The target is a GNAT acetyltransferase domain-containing protein from Micrococcales.

Target sequence: MTAFRLRDATAQDADAASGLALRSKASWGYSAPFLEACRSELTFTSKQCSGGGMRIAEQHGRIIGFALVEPAGSEPELSALFVDPEHMGRGVGHALLVDALGAARRLGLHRLFLDSDPGAEPFYRRHGAWRVGETPSGSVAGRVIPRLCFDLARIETSQGAGPTA

Starting minibinder: MFYIALLEEDEDTLIFIYEDDGKYSALIYRSPNDVYVYADAEVERDEDGDIRVRVRDEDGEEEEIIVKAENIFDFLYFFLQ

Structure prediction before any mutation:
């Protein structure tokens, strides 16, 4: 599978997005009790889907990934980015990330924060995120997970000079 | 490697060409709800500086996208370093 589309989510995407999030989380090898503890954070509502911050990747009418940007507050977040396990490694995650960062910049945000699953930290760092701290896991007592940031305000423009490396 | 270019004269369509882990992708952005992504692309730059992007659509059909050198926006390259 080499091509897909991106679009805004609608309220009708809630069940499919929630199912995809659970399948994606499960593919990381977590235990059944751990996944059950995560269910509420992996459930997305019709309001979240229709609120303007969720983007869907789809192929042949089926959802294959999604991302959610929540722009409010002092630390706007990329609060979700999930890819269907059957489509992992095919650029879906990167396209969703590029799209989400572009959307955040168009909203005037200077930074976008996320709490990364440890297994996903290399992906975000490879694409420009840096670690700004740790946060307690909502699902496992005593576990901390990385908190990462993208600096949208540090993007240089070439309005009077060429690009820099 | 990352390139952003204007694909059509009306300035409504952009192409984003990017590399991750040795693999190229091309994203065609017409509007927030009209975005098409080629997740596996062959990319080469010819002697005139134009970029040739060979891709397969959802049905597996091959097509070629030509990005003219004069339509490439170098300054957006830093956005995704």
């Amino acid at each position: 599978m080499t091509a897909f589309r991106l679009r805004d989510a609608t309220a009708q995407d809630a069940d499919a997005a929630s199912g995809l999030a659970l399948r994606s989380k499960a593919s990381w090898g977590y235990s059944a009790p751990f996944l059950e503890a995560c269910r509420s954070e992996l459930t997305f509502t019709s309001k979240q889907c229709s609120g303007g911050g969720m983007r869907i990747a789809e192929q042949h009418g089926r959802i294959i990934g999604f991302a959610l940007v929540e722009p409010a507050g002092s630390e706007p977040e990329l609060s979700a980015l999930f890819v269907d396990p059957e489509h992992m490694g095919r650029g879906v995650g990167h396209a969703l990330l590029v799209d989400a960062l572009g959307a955040a910049r168009r909203l005037g945000l200077h930074r976008l924060f996320l709490d990364s699953d440890p297994g996903a930290e290399p992906f975000y760092r490879r694409h420009g995120a840096w670690r700004v701290g740790e946060t307690p896991s909502g699902s496992v007592a005593g576990r901390v997970i990385p908190r990462l940031c993208f600096d949208l305000a540090r993007i240089e423009t070439s309005q009077g000079a060429g690009p820099t490396a | 490697m990352f390139y952003i270019a204007l694909l059509e004269e009306d300035e409504d369509t952009l192409i984003f060409i990017y590399e991750d882990d040795g693999k190229y992708s091309a994203l065609i952005y017409r509007s927030p709800n009209d975005v098409y992504v080629y997740a596996d692309a062959e990319v080469e730059r010819d002697e005139d500086g134009d970029i040739r992007v060979r891709v397969r659509d959802e049905d597996g059909e091959e097509e070629e996208i030509i990005v003219k050198a004069e339509n490439i926006f170098d300054f957006l390259y830093f956005f995704l370093q």

All structures and binding effects here are computed estimates, which only experiments could confirm.

Q: Would p.Leu27Phe + p.Asp34Glu + p.Val35Asp be predicted to tighten or loosen the grip on the target?

A: Loosen it greatly, leaving no reliable bound model. The starting design remains the parent sequence, the best so far. In binder strand 4, Val35 lies against target Leu6 and shares backbone hydrogen bonding with it, while binder Leu27 and Asp34 only graze the target. A charged aspartate beside leucine is a plausible culprit, though the three mutations are not tested separately.

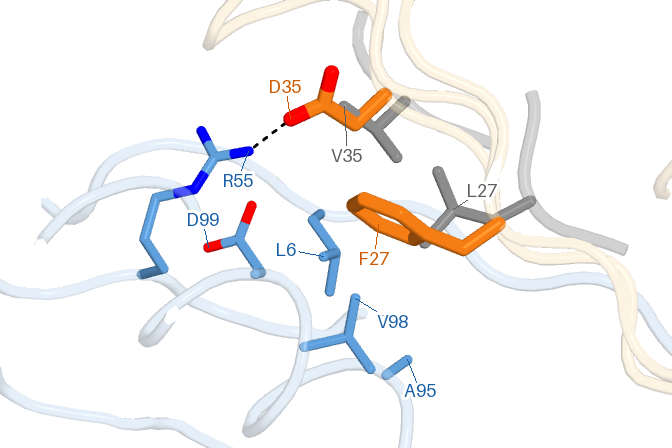
Binder p.Val35Asp + p.Leu27Phe near target Leu6, Ala95 and Val98, with old side chains gray, new ones orange and target residues blue. These views use one predicted model apiece and draw its polar contacts as dashes; the text goes by what most predictions agree on, which may be fewer bonds.

Q: True or false: with p.Lys23Trp + p.Val37Glu + p.Phe75Asn, the binder is no longer predicted to bind as well as the parent sequence.

A: True, by a wide margin, and no dependable complex emerges. Binder Val37 pairs its backbone with target Phe4 and nestles among Phe4, Leu6 and Ala95, where burying a glutamate is probably costly. The variant also replaces binder Phe75, which rests on target Thr157, and Lys23, which hardly reaches the target.

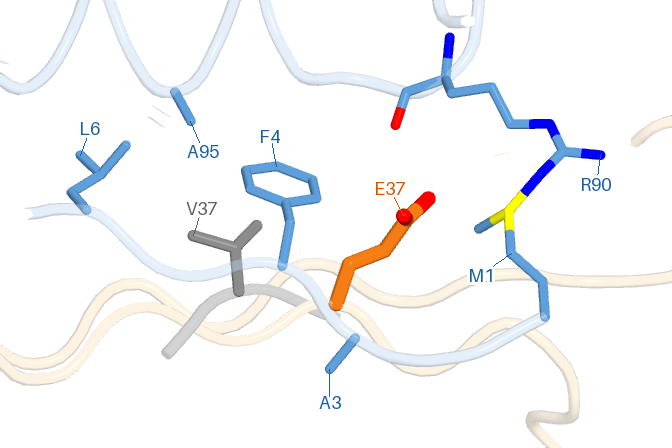
Binder p.Val37Glu with target Phe4, Leu6 and Ala95.

Q: Which better describes the p.Glu19Met + p.Asp20Glu variant: a stronger predicted binder than the parent sequence, or a weaker one?

A: A weaker one. Asp20, in binder strand 2, forms a salt bridge with target Arg126. The longer glutamate hydrogen-bonds to target His94 and His127 but loses that bridge, suggesting that reach matters as well as charge. Binder position 19 stays peripheral, and binder Tyr29 loses its hydrogen bond to target Arg106.

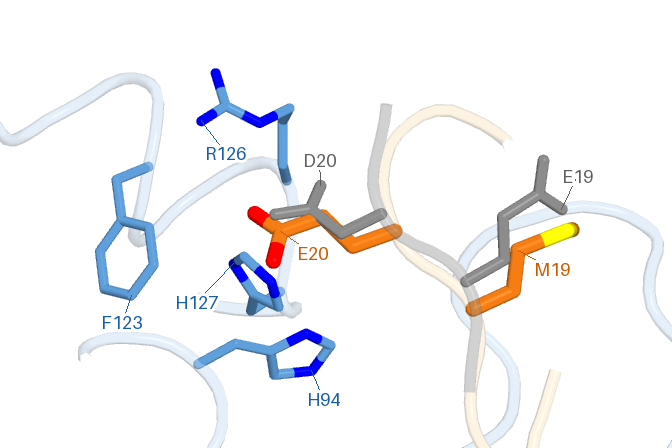
Binder p.Asp20Glu + p.Glu19Met with target His94, Arg126 and His127.

Q: Would p.Tyr29His + p.Asp34Gly + p.Phe78Arg strengthen or weaken the modelled hold on the target?

A: Weaken it severely, with no credible placement of the binder. Histidine may be too short to reproduce binder Tyr29's hydrogen bond to target Arg106, and glycine could destabilize binder strand 4. Phe78, in the binder's helix, only brushes target Glu156. Blame cannot be assigned among the three.

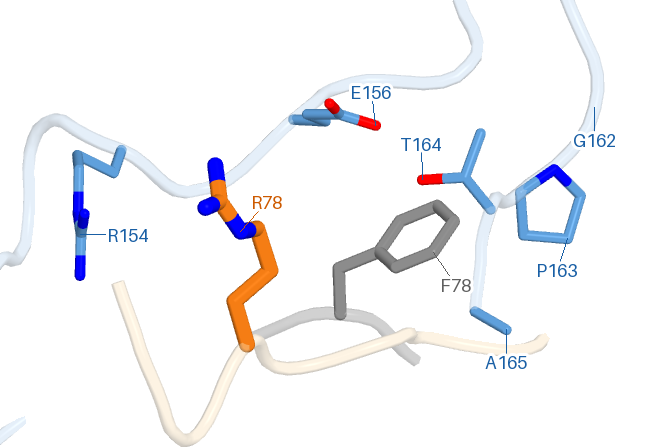
Binder p.Phe78Arg, overlaid on the parent's pose, near target Arg154, Glu156 and Pro163.

Q: True or false: p.Tyr36Ile + p.Ala39Lys + p.Phe78Tyr lowers predicted binding relative to the parent sequence.

A: True. Binder Tyr36 covers target Ala3, Phe4 and Arg5, whereas the smaller isoleucine reaches only Arg5. Binder Lys39 keeps the backbone pairing with target Thr2 and adds contact with Phe4, and binder Tyr78 meets target Ile155. However, the binder shifts and its Asp20 loses the bridge to target Arg126, which may outweigh those gains.

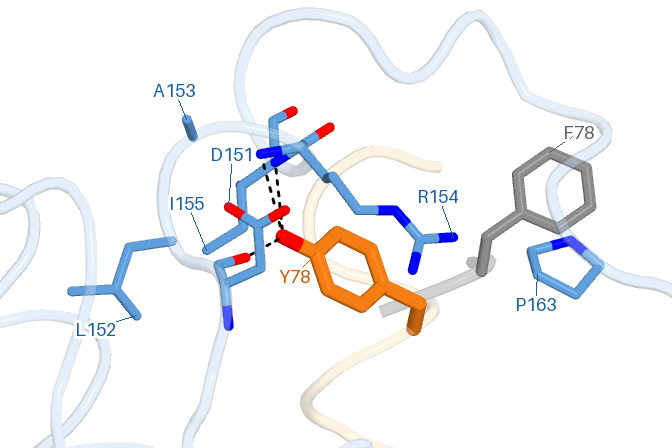
Binder p.Phe78Tyr near target Arg154 and Ile155, with the parent overlaid on the variant's pose.

Q: Is p.Arg45Thr + p.Phe73Leu expected to give a stronger binder than the parent sequence, or a weaker one?

A: A stronger one, and it becomes the parent sequence. Neither binder position 45, in strand 5, nor 73, in a loop, has a lasting target contact before or after. Binder Phe75 gains contact with target Ile155, while binder Tyr29 loses its bond to target Arg106. These contacts do not readily explain the improvement, which may come through the binder's own fold.

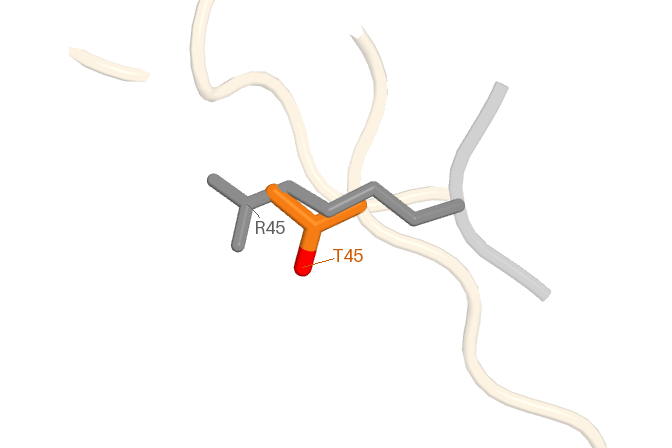
Binder p.Arg45Thr, with no target residue near enough to draw.

Q: Would p.Glu19Arg + p.Tyr38Glu tighten or loosen the computed grip?

A: Loosen it sharply, and the bound arrangement becomes uncertain. Binder Glu19 only skims target His94, and binder Tyr38 only skims target Thr2 and Ala3, so lost contacts explain little. Tyrosine favors strands more than glutamate does and may help keep strand 4 in shape for pairing.

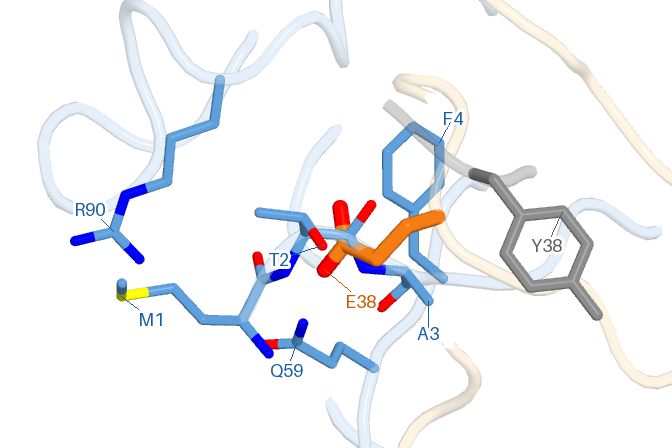
Binder p.Tyr38Glu, overlaid on the parent's pose, beside target Thr2, Ala3 and Phe4.

Q: True or false: with p.Asp20Met + p.Tyr38His, predicted binding falls below that of the parent sequence.

A: True. Binder Met20 lies against target His94, Arg126 and His127, but cannot supply aspartate's salt bridge to Arg126 or its hydrogen bond to His127. Binder Asp21 takes over the bridge, apparently without making up the difference. Binder His38 remains as marginal a contact as the tyrosine.

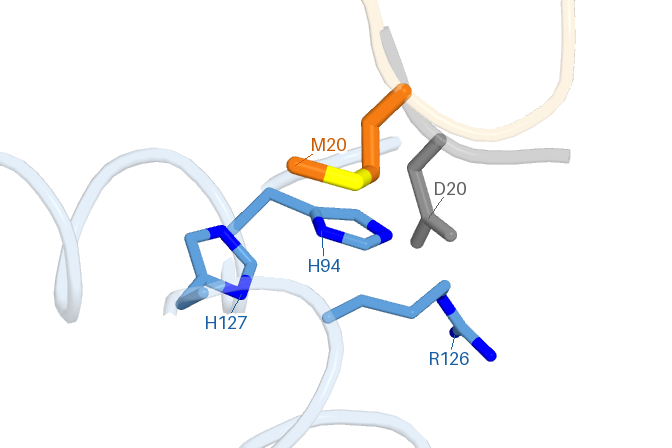
Binder p.Asp20Met with target His94, Arg126 and His127.

Q: Which better describes the p.Ala39Glu + p.Asp40Ser + p.Asp74Ser + p.Leu76Lys variant: stronger or weaker in predicted binding?

A: Much weaker, with no trustworthy complex. Binder Ala39 pairs with target Thr2 at the end of strand 4, near nonpolar groups that may suit glutamate poorly. Binder Asp40, Asp74 and Leu76 have little or no target contact, though changing them could disturb the binder's loops and helix. No single cause can be isolated.

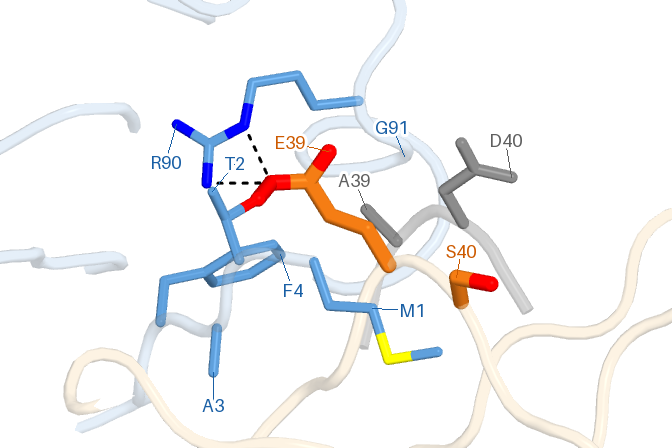
Binder p.Ala39Glu + p.Asp40Ser near target Thr2, Phe4 and Arg90.

Q: Would p.Val37Thr + p.Phe75Tyr + p.Leu76Val + p.Phe79Tyr be expected to firm up or relax the hold on the target?

A: Relax it drastically, and no convincing binding position is found. Threonine resembles binder Val37 in shape but brings a hydroxyl to target Phe4, Leu6 and Ala95. Together with the glutamate variant, this suggests that the site prefers a nonpolar residue. The helix mutations may also contribute, since binder Phe75 rests on target Ile155, although Leu76 and Phe79 make only glancing contact.

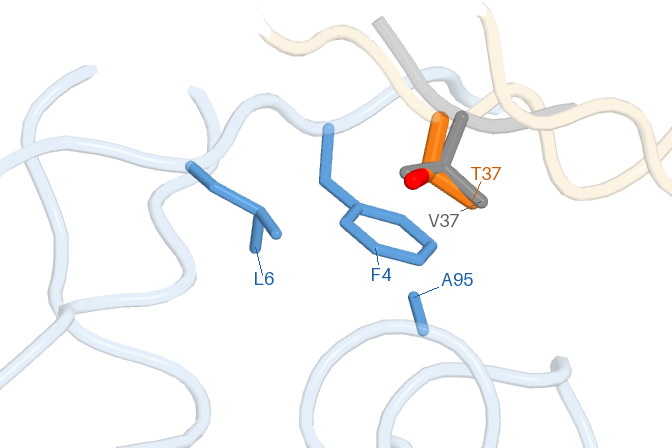
Binder p.Val37Thr among target Phe4, Leu6 and Ala95.

Q: True or false: with p.Phe16Ile + p.Asp34Glu + p.Gln81Trp, the binder is predicted to bind less well than the parent sequence.

A: False; it is predicted to bind better and becomes the parent sequence. The mutated binder residues do little directly: Ile16 gives up a faint contact with target Val98, Glu34 grazes target Leu6, and the terminal Trp81 just reaches target Arg106. Elsewhere, binder Asn33 gains target Arg7, and binder Glu58 gains target Phe4 and a backbone hydrogen bond to His60, while binder Tyr36 loses target Ala3. Subtle reseating may explain the gain. Glu34 is evidently tolerated here, making it a less likely cause of the first variant's result.

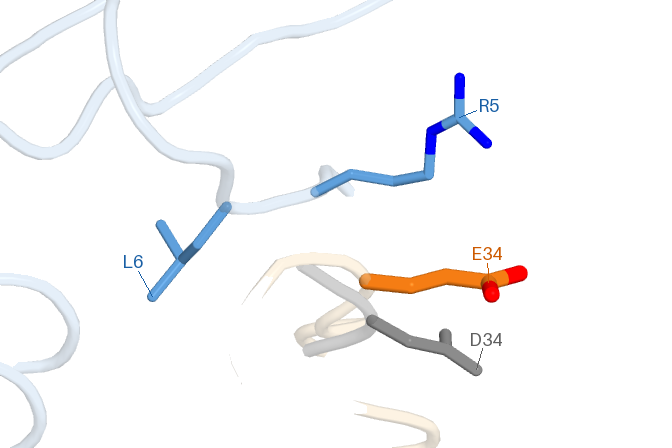
Binder p.Asp34Glu beside target Arg5 and Leu6.

Q: Does p.Asp20Ala + p.Asn33Ser make a stronger predicted binder than the parent sequence, or a weaker one?

A: A weaker one. Binder Ala20 still meets target His94 but loses the bridge to Arg126, which again passes to binder Asp21. In the loop before strand 4, the short Ser33 gives up asparagine's packing on target Arg7 and Asp8 and its hydrogen bond to the Asp8 backbone. Binder Phe78 also leaves target Val98. Every Asp20 replacement accompanies a predicted decline, pointing toward that position without proving it responsible.

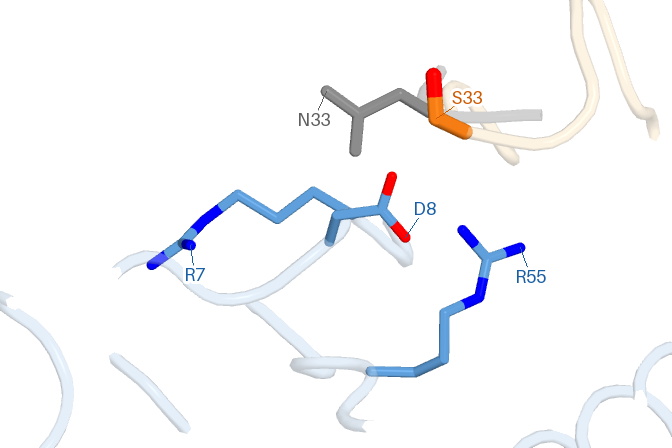
Binder p.Asn33Ser near target Arg7, Asp8 and Arg55.

Q: Would p.Arg56Lys + p.Phe78Tyr tighten or loosen the modelled grip?

A: Neither, likely, so the parent sequence stays. Lys56 preserves the charge in binder strand 6 and only brushes target Met1 and Ala3. Binder Phe78 lies on target Val98 and Gly102, with a backbone hydrogen bond to Arg106. Tyrosine trades Val98 for Arg105 and hydrogen-bonds to Arg106 and the Gly102 backbone, seemingly an even exchange.

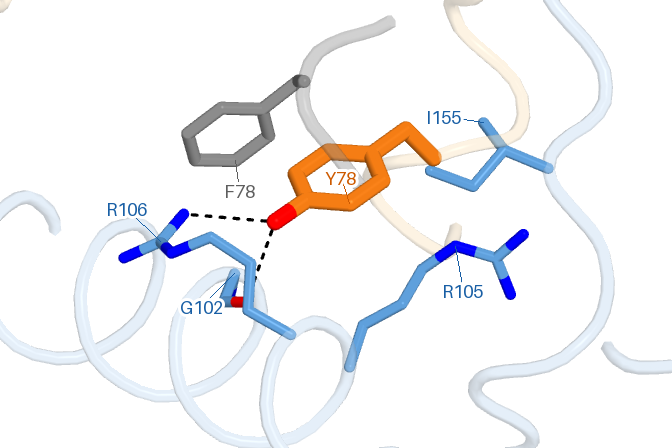
Binder p.Phe78Tyr with target Gly102, Arg105 and Arg106, the parent overlaid on the variant's pose.

Q: True or false: p.Asn33Ser + p.Ala39Leu + p.Glu58Met + p.Phe75Asp leaves predicted binding below that of the parent sequence.

A: False; predicted binding improves, and this is the new parent sequence. Binder Leu39 keeps the backbone pairing with target Thr2 and extends nonpolar bulk onto Thr2, Phe4, Gly91 and Val92. Asp75 in the binder's helix exchanges contact with target Ile155 for a salt bridge to Arg105. Either could drive the gain.

In the binder's loops, Met58 retains glutamate's contacts with target Ala3, Phe4, Gln59 and His60, while Ser33 again touches only lightly, so serine there is compatible with improvement. Binder Leu27 gains target Asp99, whereas binder Phe78 loses target Val98 and Arg106, and binder Phe79 loses target Ile155.

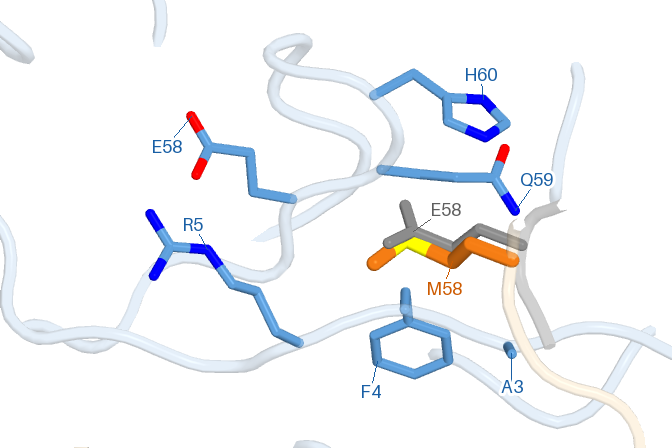
Binder p.Glu58Met with target Ala3, Phe4, Gln59 and His60.

Q: Which better describes the p.Leu6Ile + p.Leu14Glu + p.Leu76Asn variant: a stronger predicted binder, or a weaker one?

A: Neither; it is about equivalent and is not carried forward. None of these binder leucines holds a steady target contact. Ile6 stays clear, Glu14 grazes target Arg106, and Asn76 grazes target Arg105 and Arg154. Such fringe contacts probably add little.

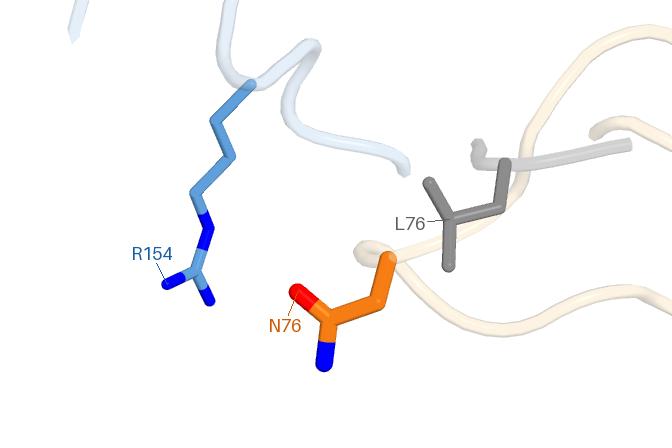
Binder p.Leu76Asn near target Arg154, with the parent overlaid on the variant's pose.

Q: Would p.Glu34Gln + p.Leu39Met + p.Leu73Phe be predicted to tighten or loosen the grip?

A: Loosen it. Binder Met39 retains target Thr2, Phe4 and Gly91 but misses Val92, so branched leucine may fit better. Binder Gln34 still only skims target Leu6, and binder Asp20 gains a hydrogen bond to target His94. Binder Phe73 makes no lasting contact, but it reverses part of an earlier improvement and could also matter.

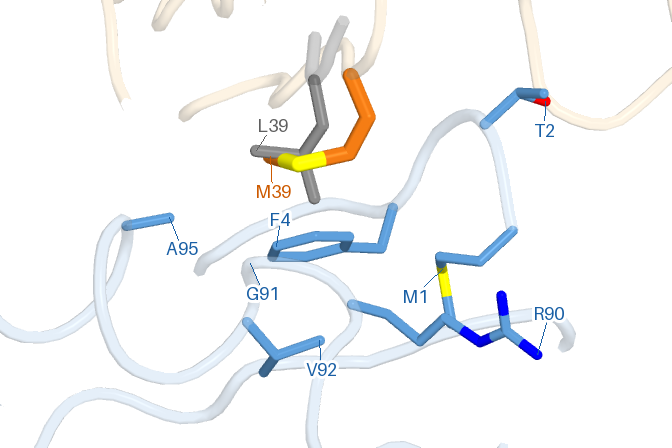
Binder p.Leu39Met with target Thr2, Phe4, Gly91 and Val92.

Q: True or false: with p.Phe2Leu + p.Tyr24Phe, the binder is no longer expected to bind as well as the parent sequence.

A: False; predicted binding is about the same, and the parent sequence is kept. In binder strand 1, Phe2 rests on target Val98, while leucine merely brushes target Ile155 and Glu156. In strand 3, Phe24 loses tyrosine's contact with target Pro163. Both original contacts appear dispensable.

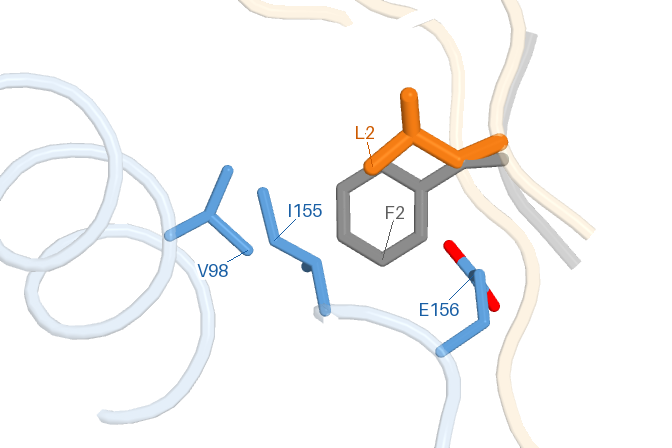
Binder p.Phe2Leu with target Val98, Ile155 and Glu156.

The best design overall carries p.Phe16Ile + p.Asn33Ser + p.Asp34Glu + p.Ala39Leu + p.Arg45Thr + p.Glu58Met + p.Phe73Leu + p.Phe75Asp + p.Gln81Trp. It is predicted to bind far better than the starting design, with a confidently modelled interface.

Final sequence: MFYIALLEEDEDTLIIIYEDDGKYSALIYRSPSEVYVYLDAEVETDEDGDIRVRVRDMDGEEEEIIVKAENILDDLYFFLW

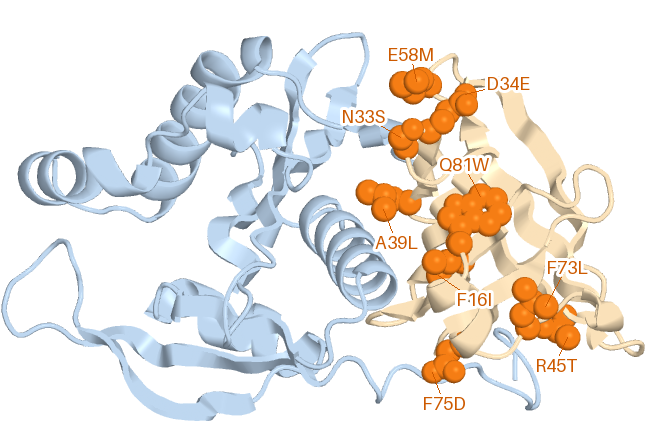
The whole final complex, with the target pale blue, the binder pale orange and side chains that differ from the start as orange spheres.

The predictions favor a binder strand that pairs through positions 35, 37 and 39 with the backbone of target Leu6, Phe4 and Thr2. Its side chains are best kept nonpolar there: valine at 35 and 37, and leucine at 39 to reach target Val92. The intervening Tyr36 and Tyr38 also seem worth keeping.

Beside that strand, binder Tyr18 and Leu27 cover the target helix bearing His94 and Val98, and binder Tyr29 hydrogen-bonds to target Asp99. The models favor short acidic side chains facing target arginines, with binder Asp20 at Arg126 and, more tentatively, Asp75 at Arg105. They argue against charged or polar residues at binder positions 35, 37 and 39, and against replacing Asp20. Because every variant combines mutations, these preferences remain inferences.